# Fitting a nanobody to a DjlA-like domain, swap by swap

A leucine on a short loop, flanked by helices, sits at the centre of this binding site. It belongs to the co-chaperone DjlA N-terminal domain-containing protein of *Pseudochryseolinea flava*.

The target sequence, which may be one domain of that protein: MSIVMDLMKIFKTDTEGIRRSHVKNLVTVAMADGEVDRDEWSLLVTIAKRLGVSEDEITTIRNNPDGVQFVPPKKYEDRVQQLQDLVSVMTIDSLINLRELELCKKISLRLDILPQMVDEILERNFSRT

The starting binder, a 121-residue nanobody: EVQLVESGGGLVQPGGSLRLSCAASGRTSSIIASGWFRQAPGKGRELVASISGSGGSTYYPDSVEGRFTISRDNAKRMVYLQMNSLRAEDTAVYYCAAHVRLGGGILAGYWGQGTQVTVSS

Co-folded model of the target and the binder:
Amino acid sequence: MSIVMDLMKIFKTDTEGIRRSHVKNLVTVAMADGEVDRDEWSLLVTIAKRLGVSEDEITTIRNNPDGVQFVPPKKYEDRVQQLQDLVSVMTIDSLINLRELELCKKISLRLDILPQMVDEILERNFSRT
Amino acid sequence: EVQLVESGGGLVQPGGSLRLSCAASGRTSSIIASGWFRQAPGKGRELVASISGSGGSTYYPDSVEGRFTISRDNAKRMVYLQMNSLRAEDTAVYYCAAHVRLGGGILAGYWGQGTQVTVSS
Repeated sequence: MSIVMDLMKIFKTDTEGIRRSHVKNLVTVAMADGEVDRDEWSLLVTIAKRLGVSEDEITTIRNNPDGVQFVPPKKYEDRVQQLQDLVSVMTIDSLINLRELELCKKISLRLDILPQMVDEILERNFSRT
Repeated sequence: EVQLVESGGGLVQPGGSLRLSCAASGRTSSIIASGWFRQAPGKGRELVASISGSGGSTYYPDSVEGRFTISRDNAKRMVYLQMNSLRAEDTAVYYCAAHVRLGGGILAGYWGQGTQVTVSS
């Protein structure tokens, strides 16, 4: 293995870590009740593909979530975008599940986002009809 | 934009109290929520208290609940953190934060420079 390949692996792992961490959080919210809702899964796959995470990678993460470390993005706006994605998965059927809400607020804390922002994002999503 | 300036940090013995203050200036009417984060050396940043812009909602993690109280005075553009029964593990830099609604539905966050709290005998 060349030194160039080792350096590329290190840099790719940092970016990949942020994406994998977000996909794990999306899976955690989608599976909060122990069941995978088809609409939640479809939206999750759509979001993950926009992030450059393949469906094979999503399946790997779903099968071994303990292998994925929490890695938040550095920029606040990217953290807010992750939280908006989580809220979108939670609200896809227009119902609010209390377990999913608590998980979104727990994840917001790990993103250094005030939990009242989850409530703000929810209010915006339901007010845009 | 919102500017935040913390004050009130210092050295205190275990069991003591401190009151942190956060003065806000700029477009403070756009603030949706305010809070306090702390960061100890070599550790990640941790939320210790938050309060809605109206003051109607507060949050505390288990590690500080019952010991810390967040409050706000919107007329004075101030947010306060009363810290009681301080422990050595409360030693950290404390940052005031405000989350705001900008035009076009954009959400933004602002932080102060931080104030040091040291709990040592």

Every structure here is modelled, and every effect on binding is computed from the modelled interface rather than measured. Residues are numbered sequentially along each chain, not by an antibody scheme. Each candidate is built on the best design so far, the incumbent, and compared with it.

## 1. S57L

True or false: S57L and the starting design bind about equally? False; the variant is predicted to bind worse.

The CDR2 serine only grazes target Q116, and so does leucine. Binder I32 picks up target M117, so the contacts don't explain the drop. Perhaps a greasy side chain is a liability with so little to bury it against.

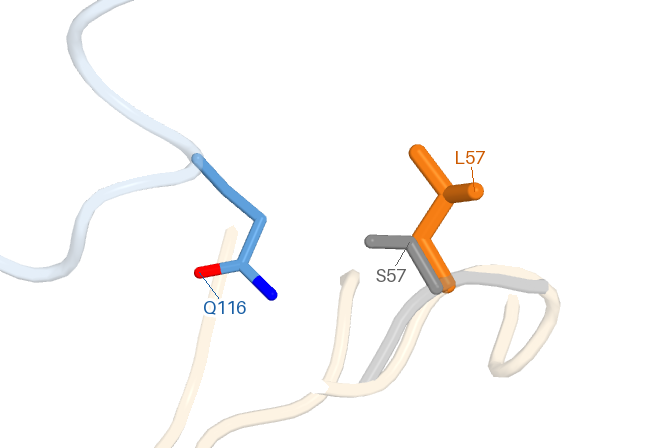
S57L beside target Q116, with the old side chain in gray, the new one in orange and the target in blue. In every panel, a dashed line is a polar contact in that particular model; a bond that most other predictions lack is treated as absent in the text.

## 2. A33Y

Which way does predicted binding move with A33Y? Sharply downward.

This CDR1 alanine nestles against the target's central leucine, L114, and nearby Q116. With tyrosine, the binder can't be reliably placed on the target. The likely reason is that a ring won't fit where a methyl group did.

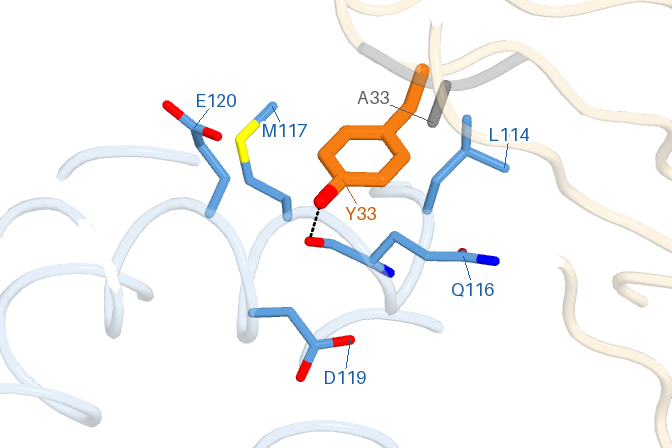
A33Y with target L114, Q116, M117, D119 and E120.

## 3. S50Y, L107F and A108D

How would S50Y, L107F and A108D together change the interaction? They are expected to weaken it greatly.

In the incumbent, CDR2's S50 touches target L114 and hydrogen-bonds to Q116. In CDR3, L107 lies against target V80, M117 and R124, while binder A108 skims target Y76. The candidate yields no trustworthy complex, and no single swap can take the blame.

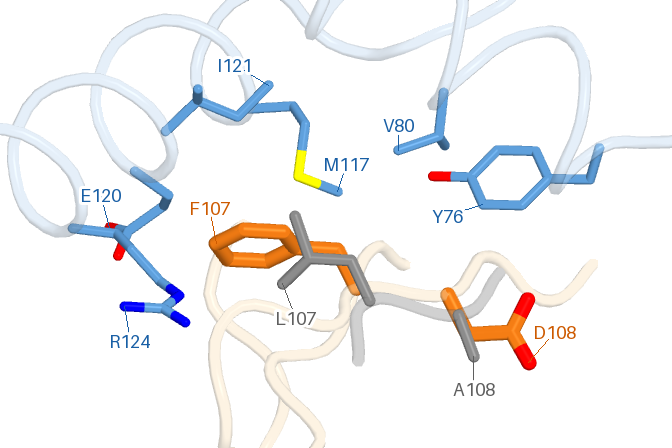
L107F and A108D with target Y76, V80, M117, E120, I121 and R124.

## 4. A33I

Is A33I a gain-of-affinity swap? No, predicted affinity falls steeply.

Isoleucine might seem a natural partner for target L114, but alanine's fit against L114 and Q116 again gives way to an uncertain binding mode. With both an aromatic and a branched side chain faring badly, size looks like the constraint.

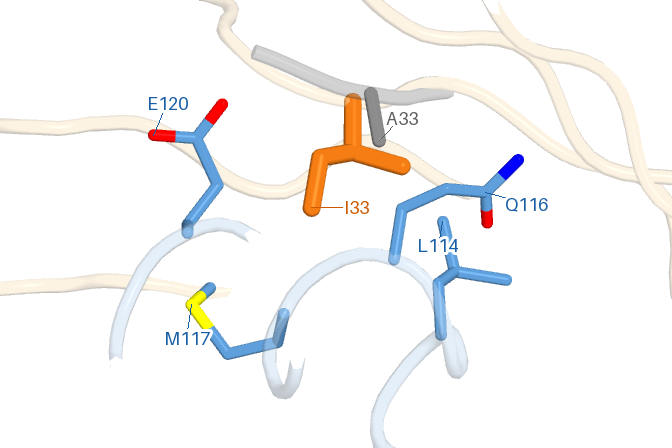
A33I with target L114, Q116, M117 and E120.

## 5. G109P

Where does G109P rank against the incumbent? Below it in predicted binding.

Proline firms up this CDR3 glycine's faint contact with target Y76, and binder I32 reaches target M117. However, binder L107 loses target V80, and binder W111 loses target Y76. Proline's rigid backbone may reshape the loop at its neighbours' expense.

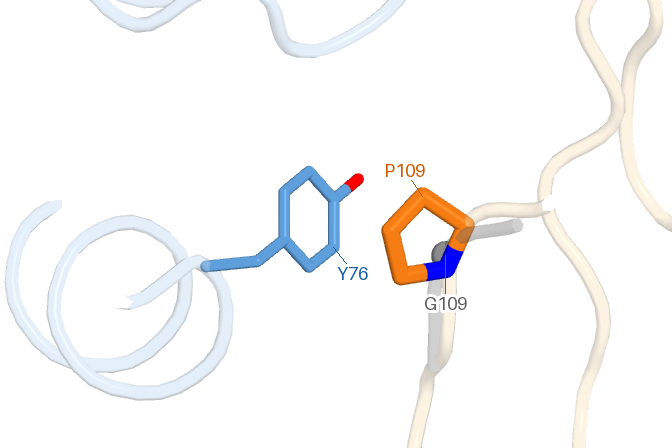
G109P beside target Y76.

## 6. H99L

Up, down or flat: what does H99L do to modelled binding? Down, by a long way.

From CDR3, H99 hydrogen-bonds to target Y76 and presses against Y76, I113, L114 and M117. With leucine, no convincing arrangement emerges. The surroundings are largely hydrophobic, but they seem to need a hydrogen-bonding side chain in their midst.

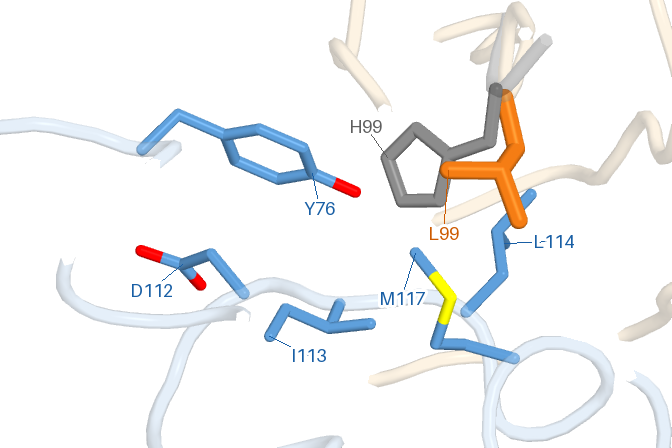
H99L among target Y76, D112, I113, L114 and M117.

## 7. L107T

True or false: L107T leaves binding about where it is? False; the candidate is predicted to bind better, and it becomes the incumbent.

Threonine keeps leucine's contact with target M117 and trades V80 and R124 for Y76. Binder H99 gains a hydrogen bond to the backbone of target L114, although binder L47 and W111 slip off target L114 and Y76, respectively. The smaller residue may let CDR3 settle into a better hydrogen-bonding position.

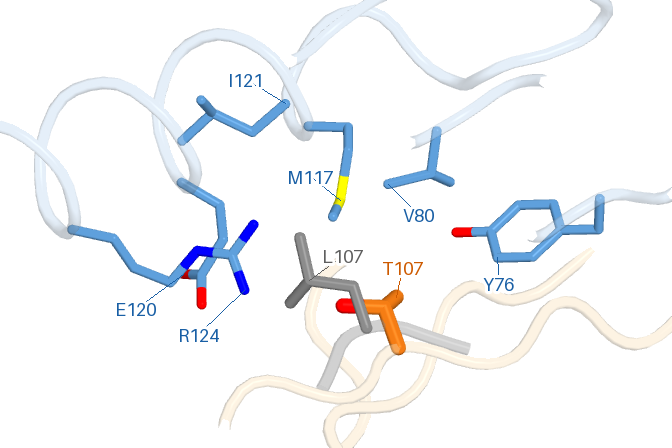
L107T with target Y76, V80, M117, E120, I121 and R124.

## 8. A108M

In which direction does A108M push binding? Downward, by the prediction.

Alanine hardly reaches target Y76, and the longer methionine only brushes Y76 and E77. Binder W111 regains target Y76, so the contacts offer no clear cause. The added bulk may simply have nowhere to settle.

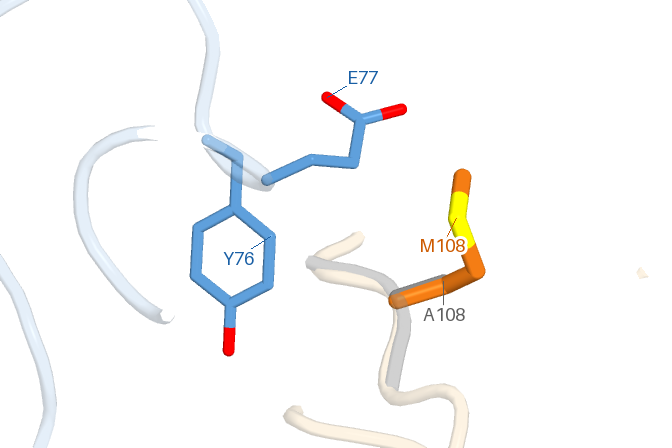
A108M near target Y76 and E77.

## 9. S50L

What would S50L do to the interaction? It is predicted to weaken it severely.

The serine hydroxyl hydrogen-bonds to target Q116. Leucine is bulkier and can't make that bond, and the modelled complex becomes unreliable. Either crowding or the missing hydroxyl could be responsible, and both fit the earlier candidate containing S50Y.

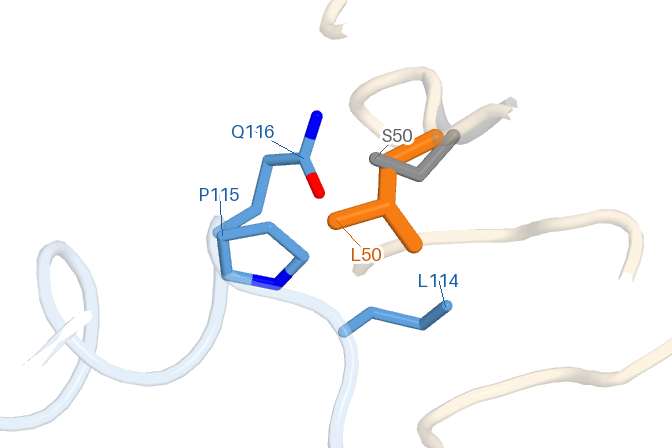
S50L, laid onto the earlier design's pose, with target L114, P115 and Q116.

## 10. S34T

Does S34T raise affinity? Yes, computed affinity improves, and the swap joins L107T in the incumbent.

Serine and threonine alike sit at the fringe of target L114, so the changes lie elsewhere. Framework residue L47 returns to target L114, and binder T107 gains a hydrogen bond to target Y76. Threonine's extra methyl may steady this end of CDR1 and adjust how the binder sits.

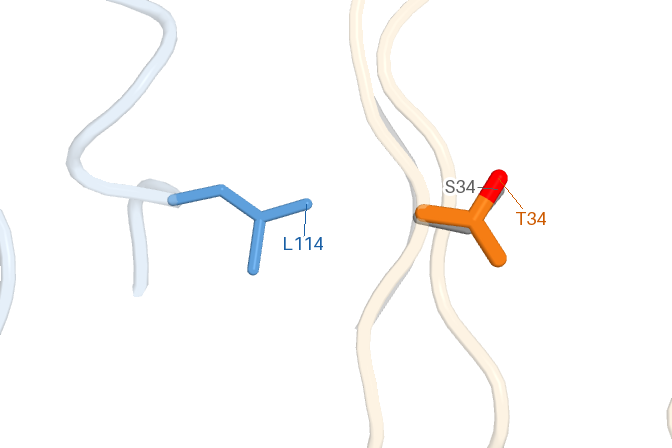
S34T beside target L114.

## 11. H99D

How should H99D be ranked against the incumbent? Level with it in predicted binding, so the incumbent keeps histidine.

Aspartate preserves the hydrogen bonds to target Y76 and the L114 backbone, though it no longer touches I113. Framework R45 gains a salt bridge to target D112, while the contacts that arrived with S34T disappear. Set beside H99L, this suggests that hydrogen bonding matters more here than the histidine ring.

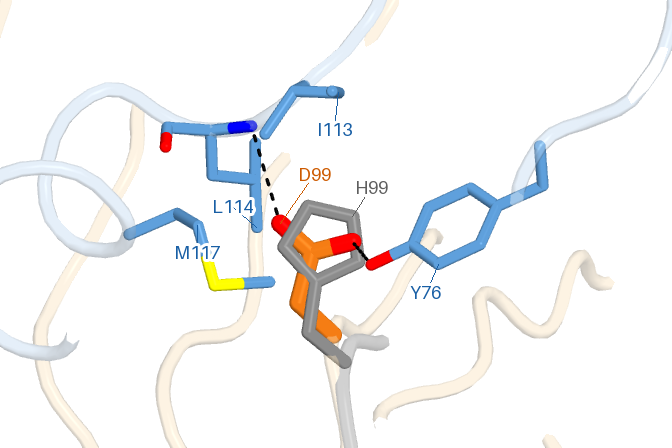
H99D among target Y76, I113, L114 and M117.

## 12. S57D

Does S57D send binding up, down or nowhere? The prediction is essentially flat, and serine stays.

Position 57 now has a backbone hydrogen bond with target Q116, and aspartate retains it. The new negative charge lands near target D119 at no evident cost, possibly because water screens the repulsion. An exposed position would also fit leucine's poorer showing.

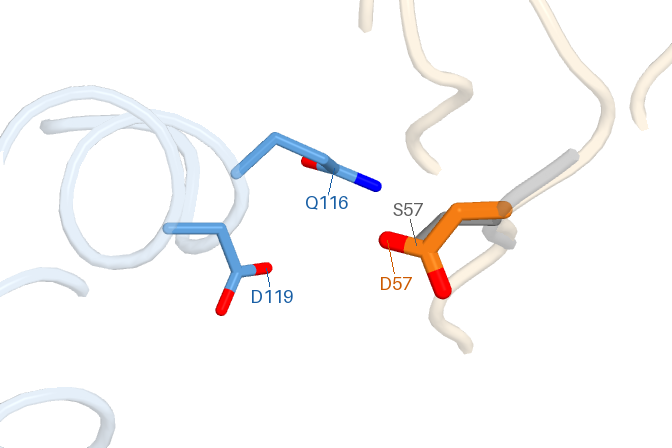
S57D near target Q116 and D119.

## 13. G35A

True or false: G35A binds about as well as the incumbent? False; it is predicted to bind far worse.

This CDR1 glycine makes only glancing contact with target L114, yet adding a methyl group leaves no dependable model of the complex. So faint a contact can't explain that alone. Glycine probably leaves room for the target's leucine or for the binder's own side chains.

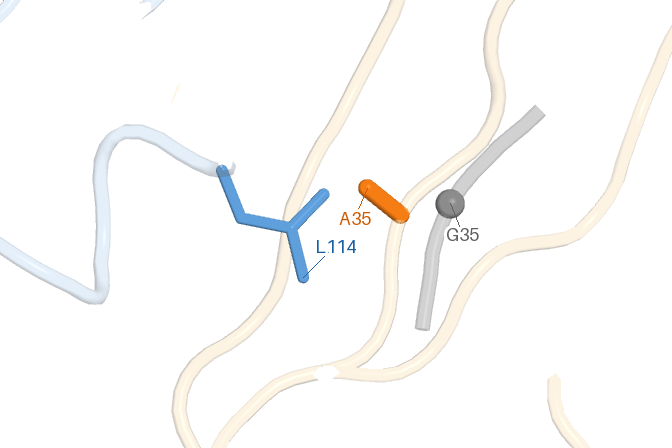
G35A beside target L114.

## 14. S30G, H99D and T107F

Which way does binding move when S30G, H99D and T107F come together? Upward in the prediction, and all three are carried forward.

CDR1's position 30 has no lasting target contact before or after. Binder D99 keeps the hydrogen bonds to target Y76 and the L114 backbone but lets go of I113 and M117. At binder position 107, phenylalanine gives up threonine's hydrogen bond to target Y76 and spreads across V80, M117, E120 and R124.

Elsewhere, binder R45 pairs with target D112, and binder G105 loses its backbone hydrogen bond to target R124. The ring's broad coverage is a tempting explanation, since H99D alone is neutral, but no candidate isolates it.

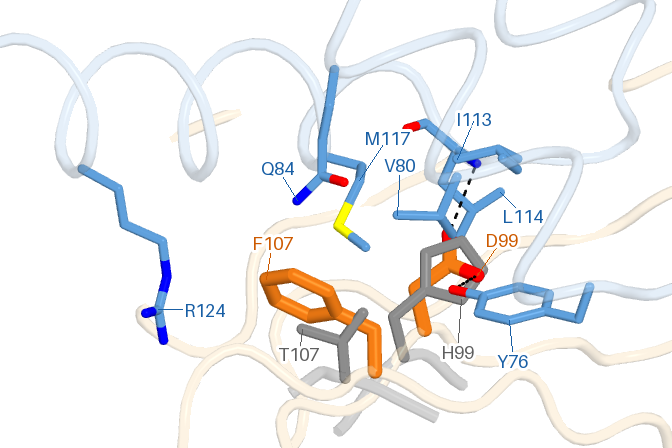
H99D and T107F with target Y76, V80, Q84, I113, L114, M117 and R124.

## 15. Y59G

How would Y59G alter the interaction? It is expected to change little, so the incumbent stands.

The CDR2 tyrosine rests on target L109 and P115, and glycine loses both. Binder L47 also leaves target P115, and binder W111 leaves target D112. These contacts apparently contribute less than their appearance suggests.

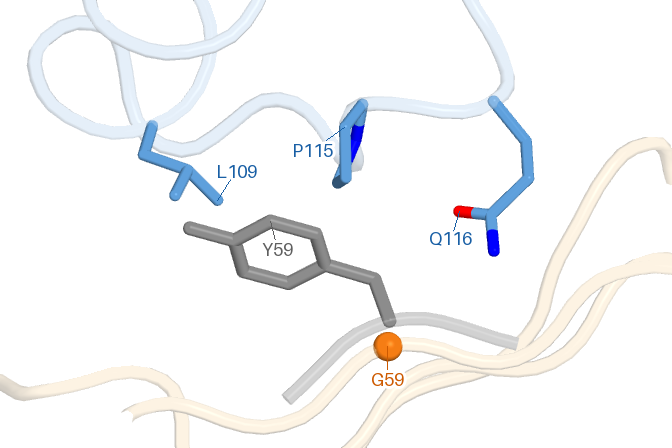
Y59G with target L109, P115 and Q116.

## The best design

Candidate 14 is the overall best, with a confidently modelled interface and far better predicted binding than the start. Its net swaps are S30G, S34T, H99D and L107F.

Its sequence: EVQLVESGGGLVQPGGSLRLSCAASGRTSGIIATGWFRQAPGKGRELVASISGSGGSTYYPDSVEGRFTISRDNAKRMVYLQMNSLRAEDTAVYYCAADVRLGGGIFAGYWGQGTQVTVSS

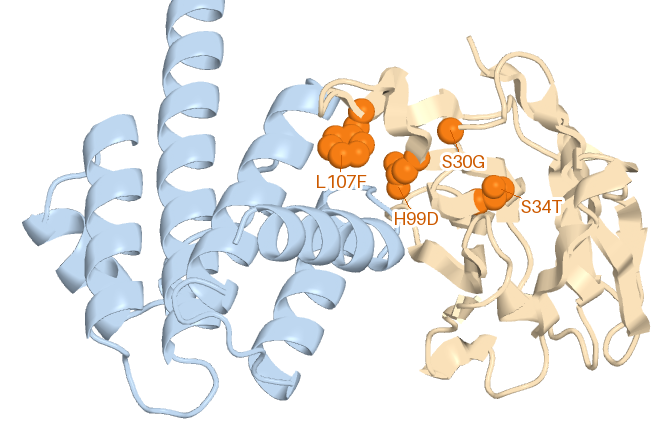
The final complex, with the target in pale blue, the binder in pale orange and the side chains that differ from the start as orange spheres.

## What this target wants

The predictions favor small binder residues around target L114 and Q116: alanine at 33, glycine at 35 and a hydrogen-bonding serine at 50. Every enlargement tried at these positions fares much worse, although neighbouring position 34 prefers threonine to serine.

In CDR3, they favor a polar residue at 99, histidine or aspartate, that can bond to target Y76 and the L114 backbone. Binder position 107 is more adaptable: threonine improves on leucine, and phenylalanine does well alongside S30G and H99D, with each touching target M117.

Binder F37 and L47 also cover target L114, and binder R45 and R101 form salt bridges to target D112 and E120, though no swap tests them. The binder's Y59 ring looks dispensable.

Besides crowding the central leucine, the predictions argue against leucine at binder positions 57 and 99, methionine at 108 and proline at 109.